# Reshaping a minibinder against a SET domain methyltransferase

The target was a SET domain-containing protein-lysine N-methyltransferase from Mesorhizobium, possibly a single domain of the full protein. Its binding site spanned helices, strands and loops, mixing aromatic and acidic side chains with accessible backbone groups.

Target sequence: MAYRLFMAVGVRMRAKSTLRHSHQVEMRWAKGKGRGVYAREEIKKGSVIEVVPVIIIPVAEVHAWNSNFGLFDYVFNWEDGIMAIALGYGSLYNHSFLPNAKFSIGTELTITFSAIRRICAGAEITINYNGPPRSRAAMDFTVLE

Starting minibinder, 63 residues: MSEKEELLAEIKAILAEAMERKGKDPERRRRIYFLLAWANHAYKRGNIEELEFIREFAREVLQ

A model of the two together, with the target as the first chain:
């Protein structure tokens, strides 16, 4: 039922995706930085890191969670009042305004993560939570980078 | 300024203060970036009700 509703929001207009897990990444806790997703080996620019399924969540449900709910800030903006949890490592990537990866919404309720530059072994893999890798979304506070 | 412009500006001001005061904490920093991304998407859609909810969550981070 719920997946039929979410399929109607236009995700089907994107390129077809095949699920792909990755042996190239691992989760680490870094001193002073918390949890992040890191490259186990070099990842070439332009390559697909993973293609993961998502769980669709209406935004009204996220609003009804409170800020203490464990999944509160792990959701992606999907579209039109709909958010999603990405499986695989998908909801675990940290944000950067100078990211080395991007995400793209795929067909059949998937997200593809791809390297936008060469990622050295041991480097953290980051995305821009706003979507476009170069988006700075009119910010007025200082981000020292 | 339109209502959505005012709401976004207020959210950004709150999140900027939260980043200065609490941004060393990785959990708080992730929350701030999440709320900023949510606010930008709600603004793009013109969703006033979502922006009002995000403002309340931003205030919580500052607490």

The binder's second helix supplied most of the starting interface. Helix 1 met the target loop around A137 and F141, while helix 3 lay near target V59, H63 and F72. All structures and binding effects described here came from computation rather than measurement. Each variant was built on the incumbent, the best design up to that point, and compared with it.

## Helices 1 and 2 along the target's loops

H41→D was set against the starting design, and predicted binding favored the incumbent by a wide margin. On helix 2, the histidine had rested against target N77 and N130. The aspartate variant could not be placed reliably, so its contacts were unknown. A short, negative side chain may have been a poor match for a region bordered by target E79 and D80.

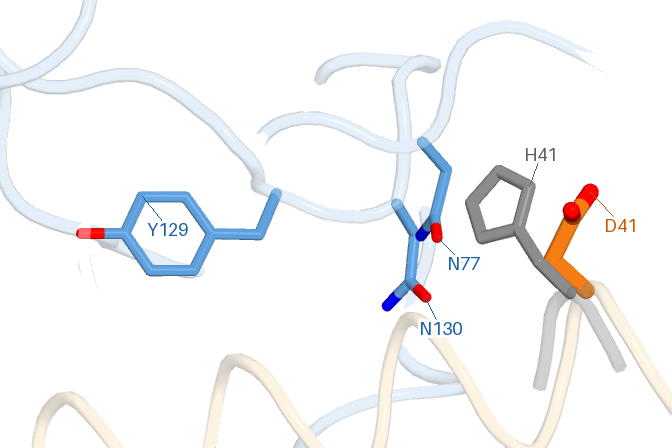
H41→D beside target N77, Y129 and N130, with the old side chain gray, the new one orange and target residues blue. In every panel, a dashed line is a polar contact in that particular model; some don't hold up in repeat predictions, and the text doesn't count them.

After K12→I, on helix 1, the binder showed a large loss in predicted affinity. The lysine had donated a hydrogen bond to the backbone of target A137, which an isoleucine side chain cannot do. That may have contributed, although the variant gave no dependable bound structure to inspect.

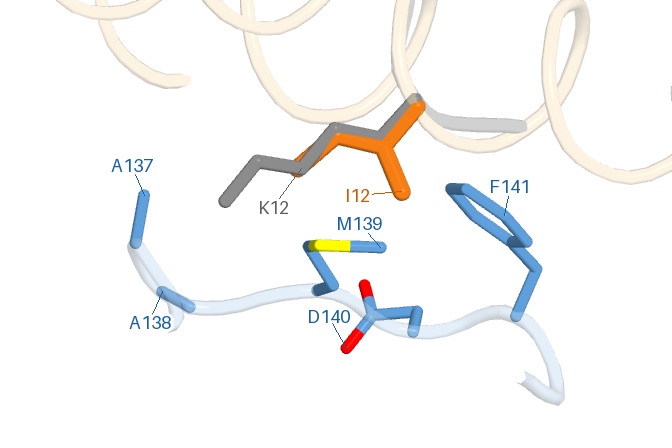
K12→I laid onto the earlier design's pose, near target A137, D140 and F141.

With A37→T, computed binding deteriorated sharply. This helix 2 alanine had nestled against target Y129 and N130, and the variant found no convincing fit. Threonine branches close to the backbone and favors helices less, so crowding or a less stable helix were plausible causes.

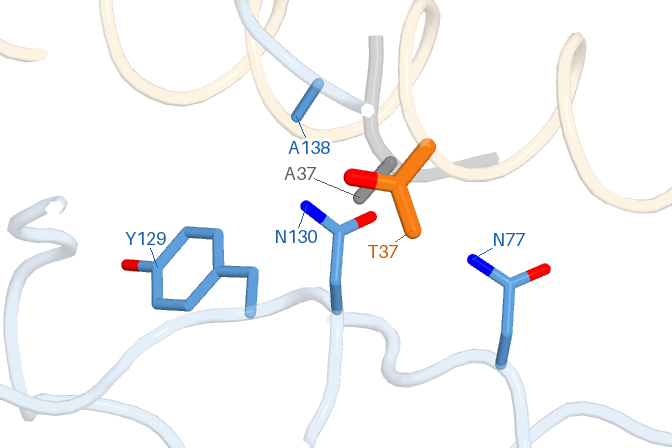
A37→T among target N77, Y129, N130 and A138.

Together, Y33→M, N40→V and R45→Q were predicted to leave the binder holding the target less tightly. All three lay on helix 2. Methionine kept the tyrosine's contacts with target H95 and F97 but lost Y129. Valine still met target A137 but gave up the hydrogen bond to N130, and glutamine did not maintain the arginine's contact with target D80.

Elsewhere, binder W38 and F57 gained contacts, while K12, R30 and F34 lost some. The interface seemed to have thinned overall, but no single mutation could be blamed.

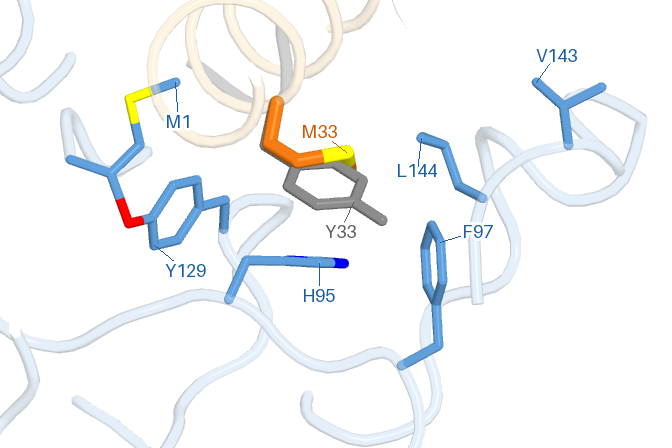
Y33→M with nearby target residues, including H95, F97 and Y129.

The combination of R29→M, R31→Y and E60→L sent predicted affinity far down. On helix 2, R29 had only grazed target K33, whereas R31 had formed a salt bridge with target D73, bonded to the S67 backbone and leaned on F72. Binder E60, on helix 3, had also hydrogen-bonded to target S67. Removing these polar links was a likely cost, but the mutations were not separated and the variant's placement was uncertain.

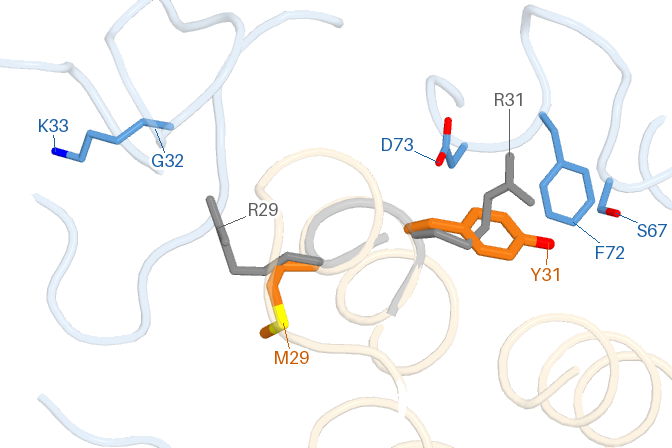
R31→Y and R29→M laid onto the earlier design's pose, near target K33, S67, F72 and D73.

## The pocket around target Y93 and N94

Between R30→L and the incumbent, still the starting design, the computed advantage lay heavily with the incumbent. From helix 2, the arginine had hydrogen-bonded to the backbones of target D73, S91 and Y93, as well as to N94 and Y129, while lying against the Y74 and Y129 side chains. The leucine variant had no trustworthy binding position, presumably because leucine lacks both the reach and the donors for that network.

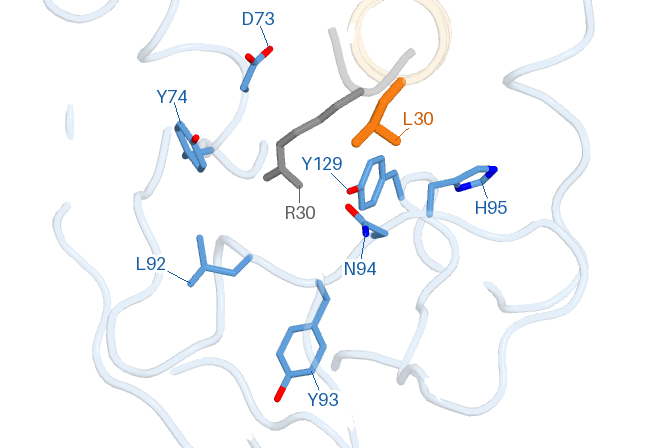
R30→L among target D73, Y74, Y93, N94 and Y129.

R30→W brought a loss in expected affinity, though a less severe one than leucine. Its bound arrangement was also unresolved. Tryptophan offers a broad ring and an NH donor, but it apparently could not replace arginine's charged guanidinium group, which donates hydrogen bonds in several directions.

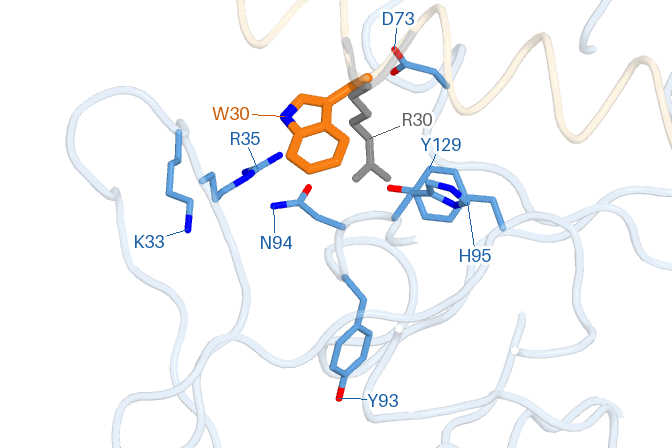
R30→W laid onto the earlier design's pose, near target D73, Y93, N94, H95 and Y129.

## Helix 3 and the surface around target V59 and H63

For E50→D, modelled binding improved, and the variant became the incumbent. The glutamate had lain against target V59. In a shifted pose, the shorter aspartate hydrogen-bonded to the backbone of target G81, despite approaching the like charge of target D80.

Binder K12 traded its backbone bond from target A137 to T142 and reached F141. Binder R31 picked up target F69, while binder P26 left target K33 and G34. The benefit may therefore have come from reseating the binder as much as from the local bond.

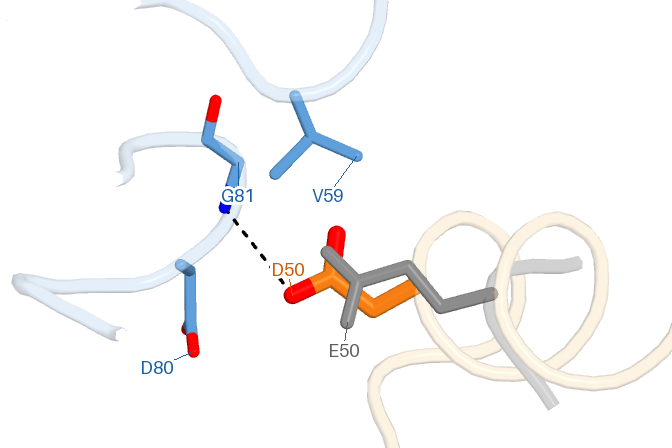
E50→D beside target V59, D80 and G81.

F53→W probably loosened binding, according to the prediction. Both rings sat against target V59, A60 and H63, and binder E60 even gained a hydrogen bond to target H63. The contacts did not explain the decline, and phenylalanine stayed.

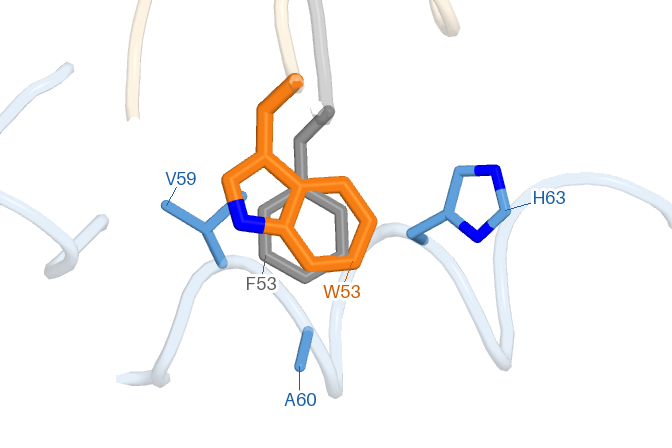
F53→W beside target V59, A60 and H63.

F57→R moved predicted affinity up and was carried forward alongside D50. Phenylalanine had touched target V62, H63, N66 and F72, whereas arginine lay along S67 and F72. Its hydrocarbon stem and polar tip may have suited that mixed surface.

The pose shifted again. Binder P26 recovered target K33 and G34, and binder R30 gained contact with target Y74, while the recently acquired contacts of binder K12 and R31 disappeared.

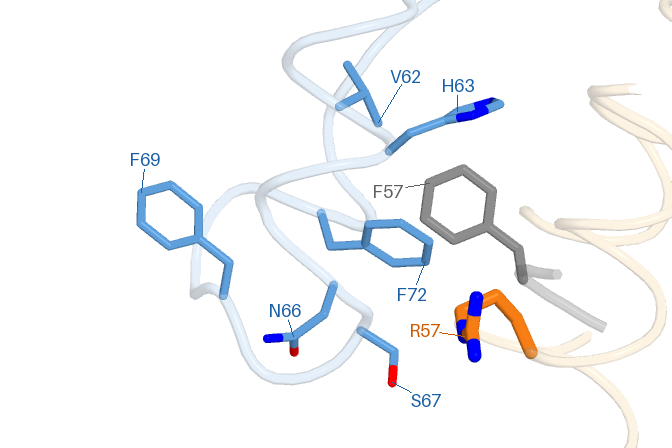
F57→R among target V62, H63, N66, S67, F69 and F72.

## The flanks at target D140 and H63

K12→L fell far behind the new incumbent in predicted binding and yielded no reliable complex. By this stage the lysine only brushed target A137, D140 and F141, so direct contacts did not account for so large a drop. Since isoleucine had also fared badly, a positive or water-compatible side chain may have mattered near acidic target D140.

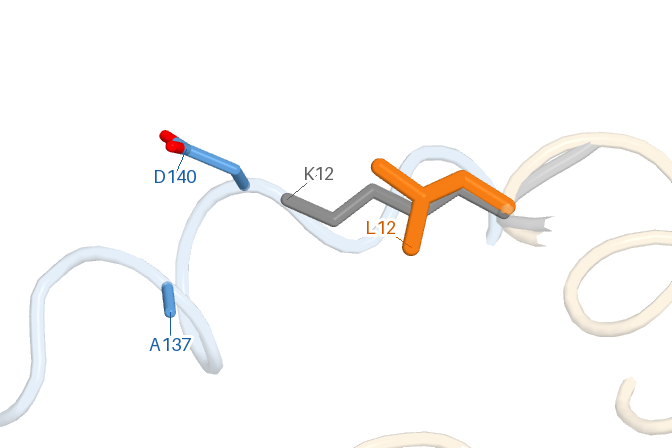
K12→L laid onto the earlier design's pose, near target A137 and D140.

After E49→D, on helix 3, computed affinity was about level with the incumbent, which was retained. The glutamate had rested on target H63, which the shorter aspartate scarcely reached, and binder R30 lost its packing against target Y129. Neither change appeared to cost much.

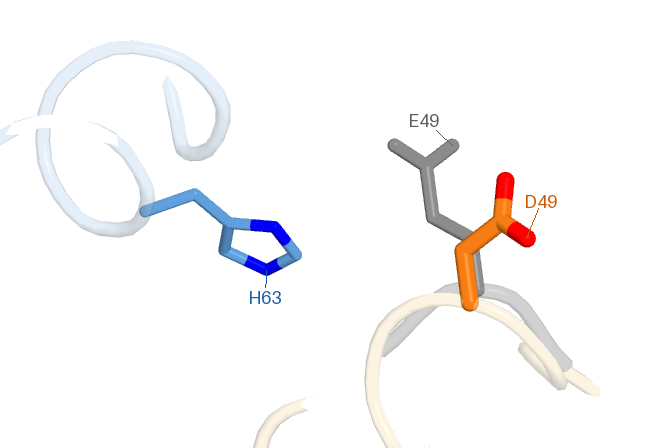
E49→D beside target H63.

## The binding face of helix 2

With W38→F, predicted binding deteriorated. Tryptophan had spanned target V62, H63, F72 and M83, but phenylalanine reached only M83, suggesting that this largely hydrophobic patch needed the larger ring. Binder R30 also lost its bond to the backbone of target D73, and binder R31 and N40 lost packing against target S67 and A137, respectively.

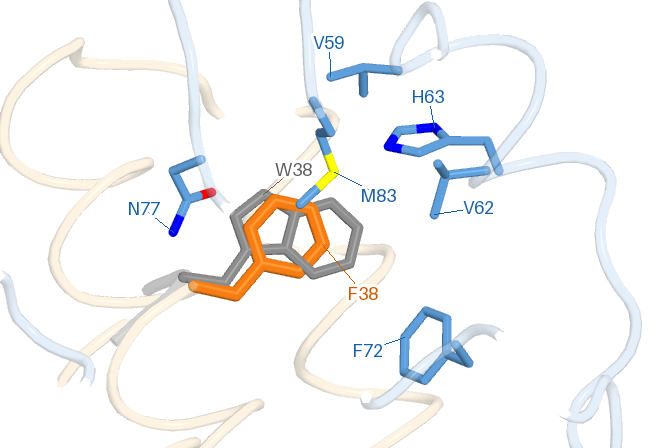
W38→F among target V62, H63, F72 and M83.

R30→M was expected to leave the binder attached far less tightly, and no credible bound position emerged. Methionine is long and flexible, but its side chain cannot donate the hydrogen bonds that arginine had made to the backbones of target D73, S91 and Y93. As with leucine and tryptophan, filling space seemed insufficient.

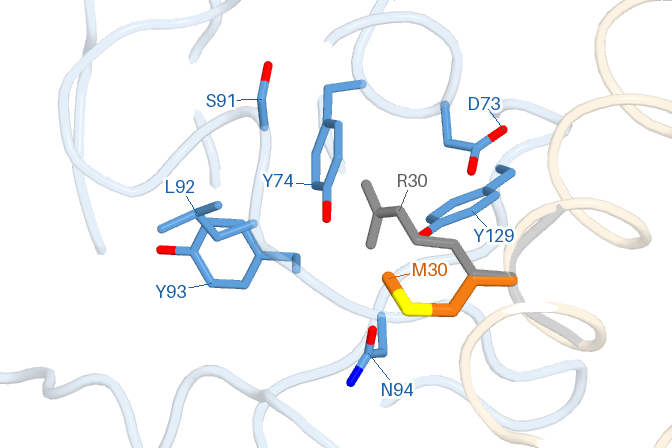
R30→M laid onto the earlier design's pose, near target D73, S91, Y93, N94 and Y129.

Combining R30→F, R31→M and F34→L drove computed affinity steeply down. The mutations removed the side chains behind R30's hydrogen-bond network and R31's salt bridge, along with the ring that had covered target F72, D73 and V75. The new contacts could not be established. Earlier variants suggested that losing binder R30 could have sufficed, but each mutation's share remained unknown.

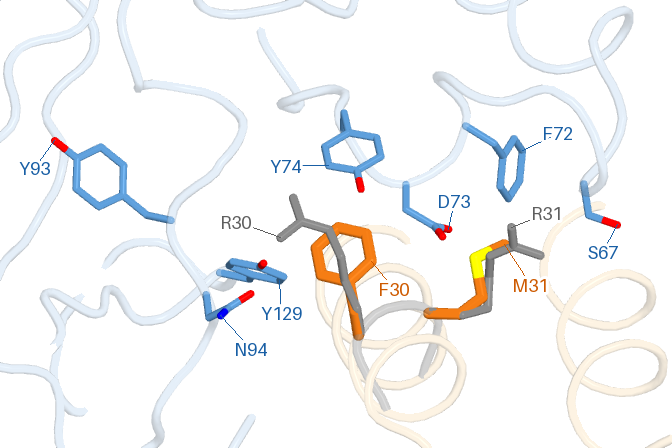
R30→F and R31→M laid onto the earlier design's pose, near target S67, F72, D73, Y93 and Y129.

When E27→R, F34→K and H41→W were compared as a group with the incumbent, the predicted advantage went to the variant, and all three were kept. Binder E27 had made no lasting contact, and its replacement just skimmed target D73. Binder K34 gave up the phenylalanine's contact with target F72, stretched along D73, Y74 and Y129, and hydrogen-bonded to the V75 backbone. Binder W41 extended the histidine's contact with target N77 to W78 and E79.

Binder R31 gained a bond to the backbone of target F69, although binder R31, L35 and N40 each lost some packing. Added positive charge near target D73 and broader coverage of the strand could both have helped, but no mutation was tested alone.

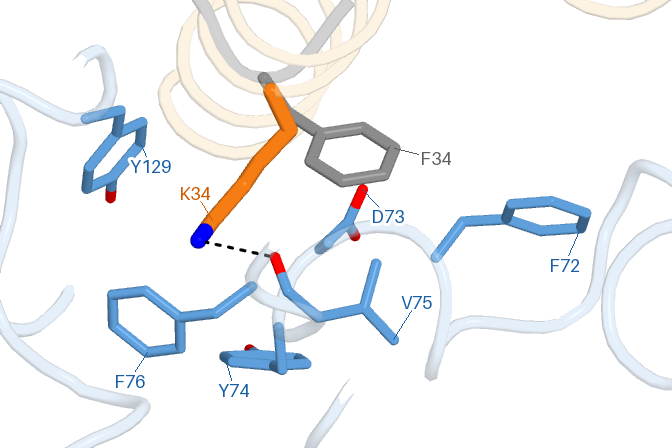
F34→K among target F72, D73, Y74, V75 and Y129.

After Y33→D, the binder showed roughly equal predicted affinity, and the incumbent stayed. Aspartate still met target H95 and Y129, as tyrosine had, while binder R30 lost its packing against target Y129. In this background, the aromatic ring appeared dispensable.

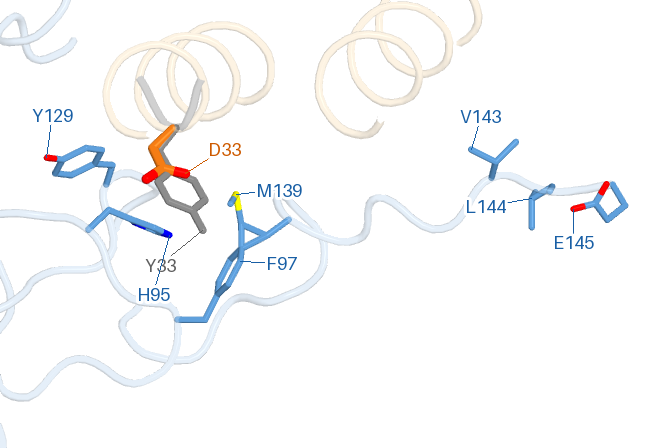
Y33→D with nearby target residues, including H95, F97 and Y129.

## The whole interface

The best design carried E27→R, F34→K, H41→W, E50→D and F57→R. Its predicted binding was far better than that of the start, and its interface was modelled with confidence.

Final sequence: MSEKEELLAEIKAILAEAMERKGKDPRRRRRIYKLLAWANWAYKRGNIEDLEFIRERAREVLQ

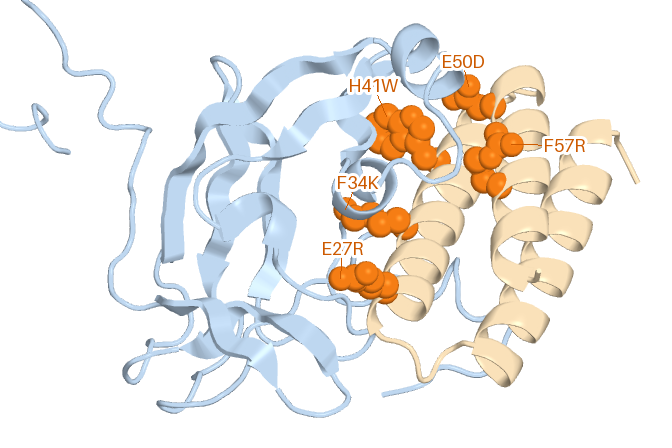
The final complex, with the target pale blue, the binder pale orange and side chains that differ from the start shown as orange spheres.

The predictions favored an interface carried by helix 2, with arginine at binder position 30 bonding to the target backbone at D73 and S91 through Y93. They also favored a large tryptophan at binder position 38 and a small alanine at 37. Binder R31 paired with target D73, though it was only ever mutated alongside other residues. Likewise, binder R27, K34 and W41 were supported as a set, placing positive charge near target D73 and a broad ring over N77 through E79.

On the binder's flanking helices, the predictions preferred lysine at 12, phenylalanine at 53, arginine at 57 and a short aspartate at 50, which ended up hydrogen-bonded to target H63. Binder positions 33 and 49 tolerated aspartate without a gain. The changes to avoid were hydrophobic replacements at binder positions 12 and 30, a branched threonine at 37, a smaller ring at 38, aspartate at 41 and a larger ring at 53.